# A helical minibinder against a Nocardia TY-Chap domain

The starting design is a 70-residue minibinder that lays two helices against a TY-Chap N-terminal domain-containing protein from Nocardia.

Target: MTEWARLSTGLAAEMMRLGAGSVLRIGEDRAESPRFAQLRQLDDRIWAELVGDRWLSPAAGAGDDGARMLRAAGWQPPNADHADNWWIEWSWPLPSARYRELAAMIVDGLRDAFGIPDPSALSYVAWDEGDGNRPLELPALGLARQN

Starting design: MSERSRRIFEELMFGFLSVLARYRRARRGGDARSRRERRRLREIAERYYYILIFLFPEYASLFRAIMEEA

Predicted structure:
Amino acid sequence: MTEWARLSTGLAAEMMRLGAGSVLRIGEDRAESPRFAQLRQLDDRIWAELVGDRWLSPAAGAGDDGARMLRAAGWQPPNADHADNWWIEWSWPLPSARYRELAAMIVDGLRDAFGIPDPSALSYVAWDEGDGNRPLELPALGLARQN
Amino acid sequence: MSERSRRIFEELMFGFLSVLARYRRARRGGDARSRRERRRLREIAERYYYILIFLFPEYASLFRAIMEEA
Repeated sequence: MTEWARLSTGLAAEMMRLGAGSVLRIGEDRAESPRFAQLRQLDDRIWAELVGDRWLSPAAGAGDDGARMLRAAGWQPPNADHADNWWIEWSWPLPSARYRELAAMIVDGLRDAFGIPDPSALSYVAWDEGDGNRPLELPALGLARQN
Repeated sequence: MSERSRRIFEELMFGFLSVLARYRRARRGGDARSRRERRRLREIAERYYYILIFLFPEYASLFRAIMEEA
């Protein structure tokens, strides 16, 4: 079992437990031009984003090859309504298989489109916007929580 | 701040403030369409906000104050 596969499994498990109002960001915590994913659980939808190249240095960006991978995987192209990030938005609730699919799309995007070599470069932060921005613990990710 | 970081900051702030201006305009309506539009615009603003607090945490108090005034 690879560290990336462990992250994908853990992310699916944690997403299944998120309540409406939950926000999660997974990203590089020591990079000058950090790559990241973010997602939000709403009462009728879940949406996820991968950082668009507009917010990255050329060396950190997905580039043409990464963009092709993200499109082929089913990510929608950046636009202003999604802060120029790659995006997905699915109706909620989701079956478990769809959570595993979304987790894989996020993790594969970070690994393959951005070329992040190892999940140890990643950390997370999560909070419940519907409950006073209460911090959330997501231990199944196996990532350090960012301060 | 590097020139690239300054450009990113300025462009994110422009998007953020532009969406919030649209949100404030939509607040004046009381019908169901206006409420849907406000929710939509708030969500877009939050996307910019989360990027800003991640990339420029030294300005997090400013970003939060801007969101709270909206």

The first helix rests on the target loop around Trp55. The second crosses a β-sheet, with its charged end near the target's Arg45 and Asp81 and its hydrophobic end over the target's Val23, Pro34 and Phe36. All structures and binding outcomes here are computed, and none has been measured. Each design adds one mutation to the reference, the best design so far.

## The Trp55 loop

We begin with threonine in place of Leu12, a first-helix residue lying against the target's Trp55. This design is expected to be a much weaker binder. Threonine still reaches the ring, but the binder's Glu11 slips off it and Ile51 shifts there from the target's Phe36. A short, polar side chain probably covers the indole poorly.

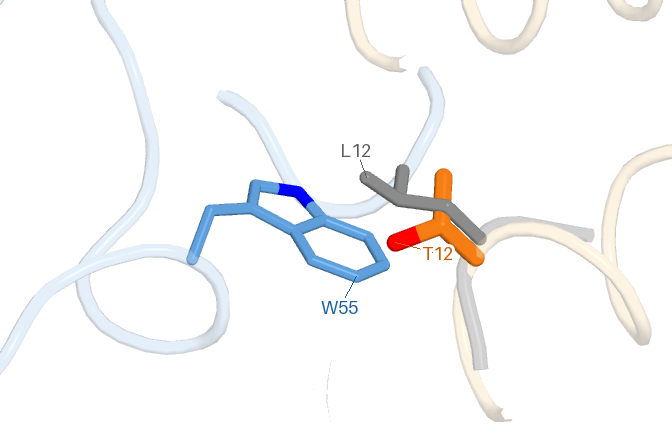
Threonine (orange) in place of Leu12 (gray), beside the target's Trp55 (blue). Throughout, dashed lines are the polar contacts of just the one model drawn; the text follows the consensus of the predictions, so the two can differ.

## The face of the sheet

On the second helix, leucine goes in place of Tyr50, which packs against the target's Val23 and Trp127 and hydrogen-bonds to its Glu129. Predicted binding is about the same. Leucine gives up the hydrogen bond, keeps the packing and adds the target's Gln38, so the ring seems dispensable.

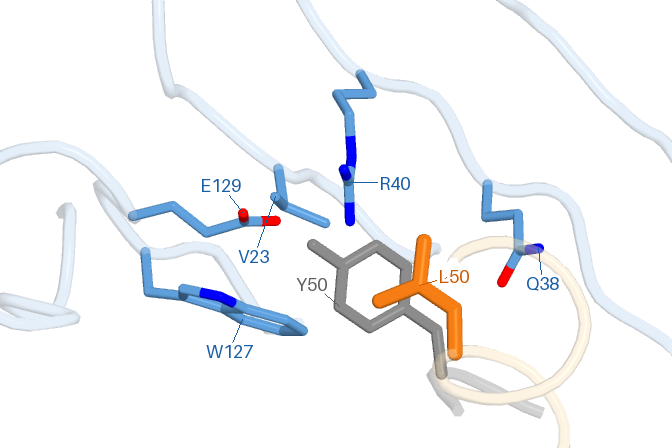
Leucine in place of Tyr50, with the target's Val23, Gln38, Trp127 and Glu129.

Phenylalanine in place of Tyr50 removes just the hydroxyl that bonds to the target's Glu129. The calculation has no real preference. The ring sits among the target's Val23, Gln38, Trp47 and Trp127, suggesting that nonpolar contact is enough.

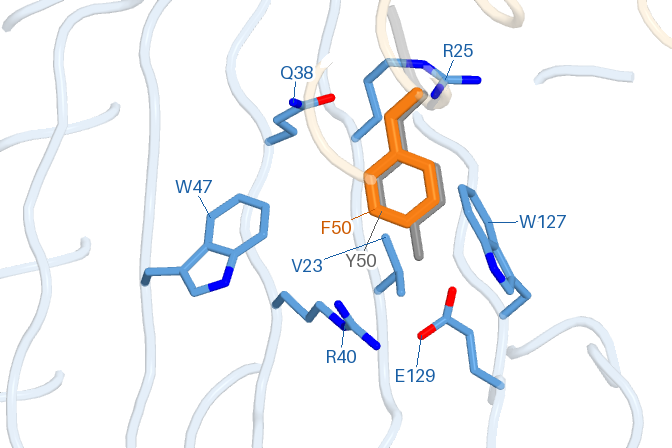
Phenylalanine in place of Tyr50, with the target's Val23, Gln38, Trp47 and Trp127.

One turn along, the next design has leucine in place of Phe54, whose ring lies on the target's Arg25, Pro34 and Phe36. Expected affinity holds steady. Leucine keeps Arg25 and Phe36 but loses Pro34, apparently at little cost.

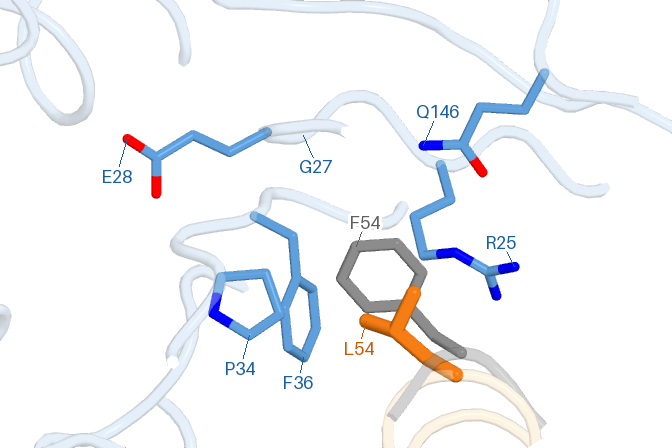
Leucine in place of Phe54, near the target's Arg25, Pro34 and Phe36.

Aspartate in place of Tyr50 puts a charge where the ring meets the target's Val23 and Trp127. The mutation is predicted to weaken binding. Aspartate hydrogen-bonds to the target's Gln38 and forms a salt bridge with its Arg40, but leaves Val23 and Trp127. Those polar gains probably cannot repay the lost packing and the cost of stripping water from a carboxylate.

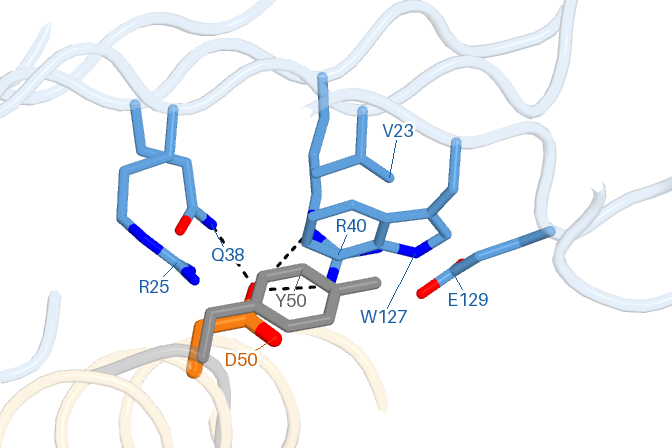
Aspartate in place of Tyr50, with the target's Val23, Gln38, Arg40 and Trp127.

Alanine in place of Phe54 removes the ring resting on the target's Arg25, Pro34 and Phe36. This design outperforms the reference in silico and replaces it. The methyl group still touches Arg25 and Phe36, while the binder's Tyr50 picks up the target's Gln38 and Trp47, although the binder's Tyr48 loses a backbone hydrogen bond to the target's Ala80. Less bulk may let the helix settle better onto the sheet.

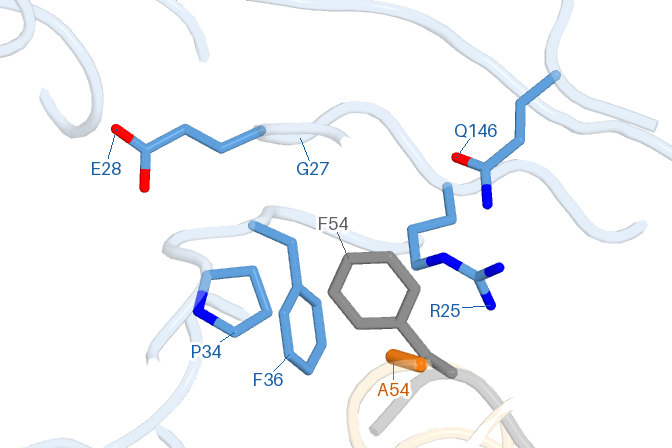
Alanine in place of Phe54, near the target's Arg25, Pro34 and Phe36.

## Asp81 and the pocket by Asn85

With Ala54 carried forward, lysine goes in place of the binder's Arg40, which pairs with the target's Asp81. Little change in affinity is expected. Lysine preserves the salt bridge, so either cation seems to serve.

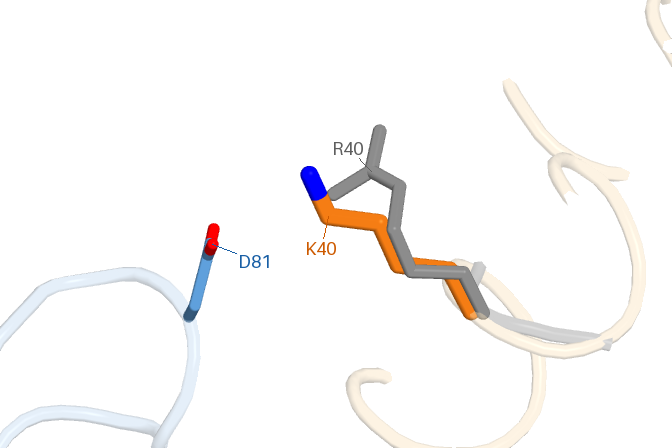
Lysine in place of the binder's Arg40, opposite the target's Asp81.

Next comes tyrosine in place of Ile51, now nestled among the target's Phe36, Trp55 and Asn85. The calculation strongly disfavors it. Tyrosine hydrogen-bonds to the target's Glu49 and Asn85 and reaches its Val51, but leaves Trp55, and the binder's Tyr50 loses the target's Gln38 and Trp47. The ring is probably too large to fit without disturbing its neighbors.

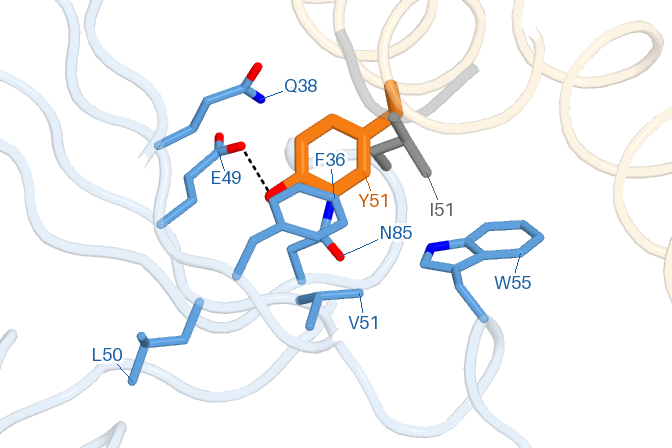
Tyrosine in place of Ile51, among the target's Phe36, Glu49, Val51, Trp55 and Asn85.

## Around the rim

Leucine in place of Arg4 alters the start of the first helix, where arginine leans on the target's Ser57 and Pro58. The design performs comparably in silico. Leucine keeps only Ser57, and the binder's Ser2 finds a hydrogen bond to the target's Glu32. This edge appears not to need the charge.

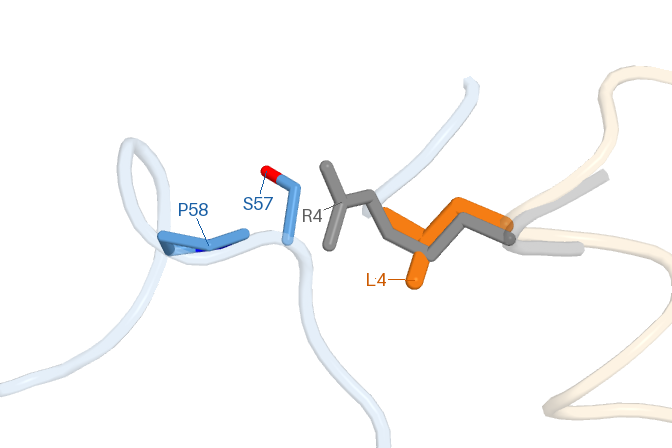
Leucine in place of Arg4, beside the target's Ser57 and Pro58.

On the second helix, leucine goes in place of Arg39, which forms salt bridges with the target's Asp43 and Asp44 while sitting near its Arg45. Binding is predicted to stay level, even though leucine makes no lasting contact. Exposed salt bridges often contribute little, and repulsion from Arg45 may offset these.

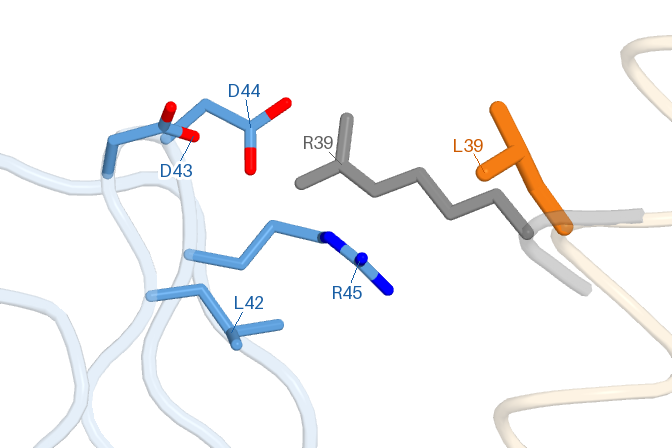
Leucine in place of Arg39, near the target's Asp43, Asp44 and Arg45.

Valine in place of Ile8 shortens a side chain that touches the target's Trp55. The calculation rates the two alike. Valine maintains the contact, so the extra carbon seems unnecessary.

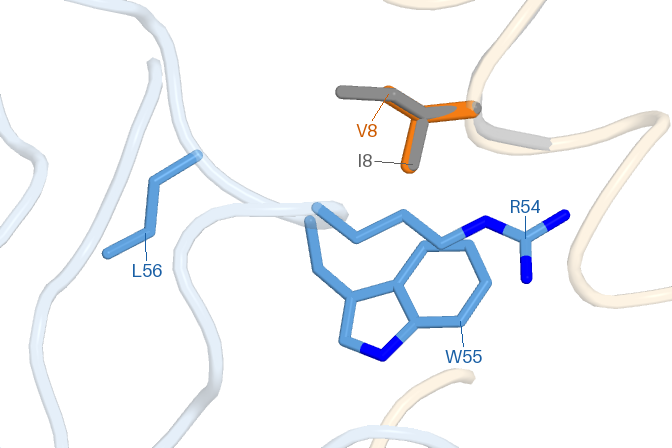
Valine in place of Ile8, against the target's Trp55.

Aspartate in place of Leu55 changes the end of the second helix, which rests on the target's Pro34. A large reduction in affinity is expected. No reliable bound arrangement emerges, so the new contacts are unknown, but a charge would plausibly be unwelcome on this nonpolar patch.

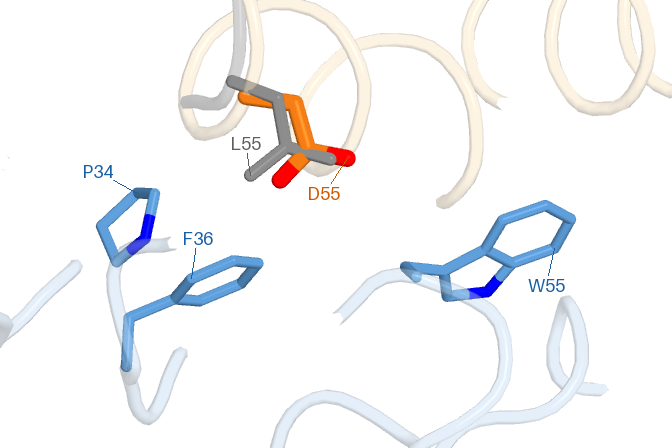
Aspartate in place of Leu55, overlaid on the reference pose, with the target's Pro34, Phe36 and Trp55.

Lysine in place of Arg39 revisits the residue paired with the target's Asp43 and Asp44. Again, predicted binding hardly moves. Lysine makes neither salt bridge and stays near the target's Arg45, further suggesting that these pairings matter little.

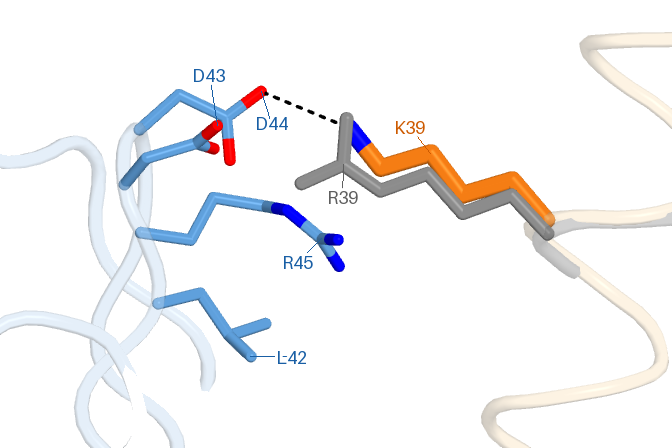
Lysine in place of Arg39, near the target's Asp43, Asp44 and Arg45.

## Around Phe36

Threonine in place of Ile51 puts a hydroxyl in the space bounded by the target's Phe36, Trp55 and Asn85. The mutation is predicted to strengthen binding, and this design becomes the reference. Threonine trades that packing for hydrogen bonds to the target's Gln38 and Asn85. In the binder, Leu55 gains contact with the target's Phe36, Arg47 adds a salt bridge to its Glu89, and Tyr48 regains its bond to Ala80. Those last two changes also accompany tyrosine at position 51, so the likelier explanation is a compact polar group that satisfies both amides without crowding.

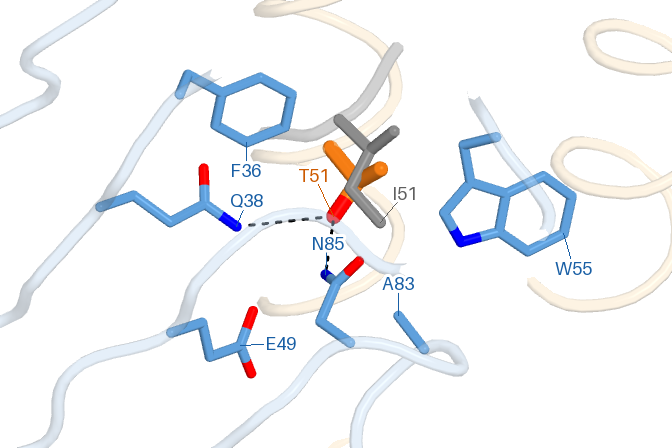
Threonine in place of Ile51, with the target's Phe36, Gln38, Trp55 and Asn85.

With Thr51 retained, leucine goes in place of Ala54, which touches the target's Arg25 and Phe36. This design underperforms in silico. Leucine keeps both contacts and adds the target's Gln38, yet its bulk probably hinders the helix's seating, as phenylalanine's may in the starting design.

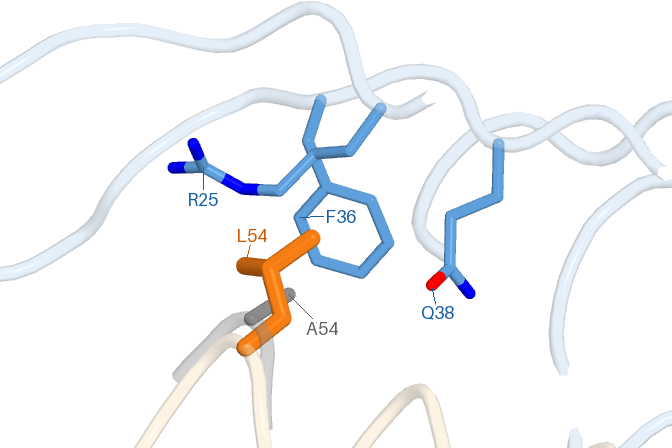
Leucine in place of Ala54, with the target's Arg25, Phe36 and Gln38.

Phenylalanine in place of Leu55 enlarges a residue now packed against the target's Pro34, Phe36 and Trp55. It is expected to be an equally strong binder, more or less. The ring keeps those partners and reaches the target's Val51, so there seems to be room for either hydrophobic side chain.

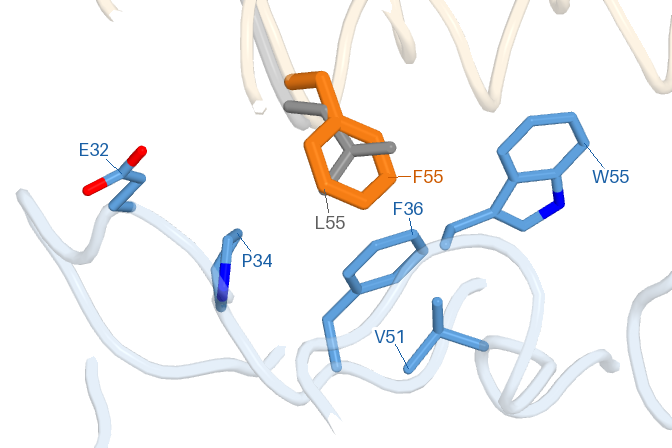
Phenylalanine in place of Leu55, among the target's Pro34, Phe36, Val51 and Trp55.

Proline in place of Ala54 again changes the contact with the target's Arg25 and Phe36. The calculation neither favors nor disfavors it. Proline holds both contacts, though the binder's Thr51 loses its hydrogen bond to the target's Gln38. Proline usually disrupts helices, but it is compact and may be tolerated this close to the helix end.

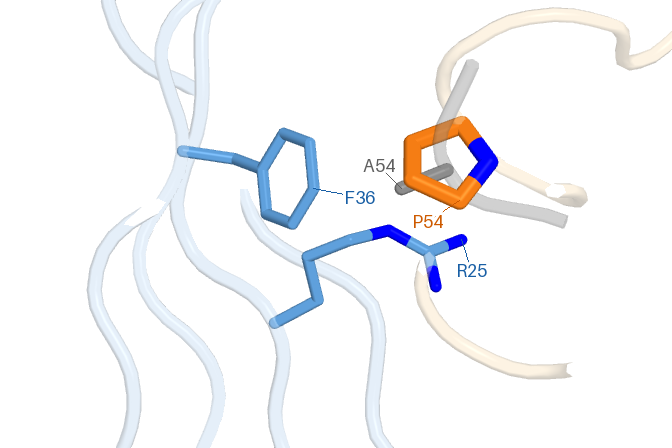
Proline in place of Ala54, against the target's Arg25 and Phe36.

## Arg54 and Trp55 in the target loop

Lysine in place of Glu11 reverses the charge of a residue that pairs with the target's Arg54 and touches its Trp55. Predicted affinity is essentially unchanged. Lysine still lies on Trp55 but now faces a like charge, which suggests that the salt bridge contributes little.

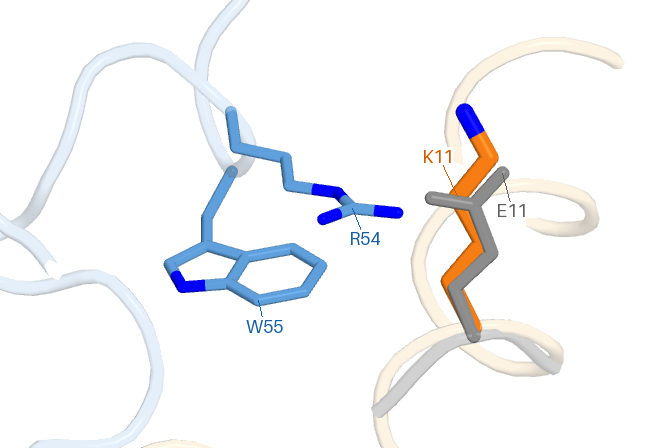
Lysine in place of Glu11, beside the target's Arg54 and Trp55.

## What the target wants

The best design carries alanine in place of Phe54 and threonine in place of Ile51. Its interface is modelled with confidence, and it is expected to be a much stronger binder than the starting design.

Final design: MSERSRRIFEELMFGFLSVLARYRRARRGGDARSRRERRRLREIAERYYYTLIALFPEYASLFRAIMEEA

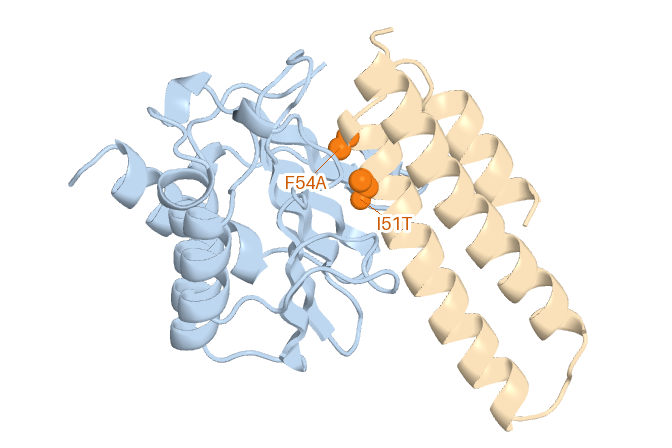
The final complex, with the target in pale blue, the binder in pale orange and the mutated side chains as orange spheres.

The predictions favor hydrophobic anchors at binder positions 12, 50 and 55: leucine at 12 against the target's Trp55, tyrosine, phenylalanine or leucine at 50 over its Val23 and Trp127, and leucine or phenylalanine at 55 by its Pro34 and Phe36. Between the second-helix anchors they favor small side chains, with threonine at 51 bonding to the target's Gln38 and Asn85, and alanine or proline at 54.

The binder's Glu43, Glu46 and Arg47 form salt bridges, but are never mutated, so their importance is untested. Positions 4, 11 and 39 tolerate a change of charge, while 8 and 40 accept conservative replacements. The calculations argue against threonine at 12, aspartate at 50 or 55, and bulky residues at 51 or 54, even when the new side chain adds contacts.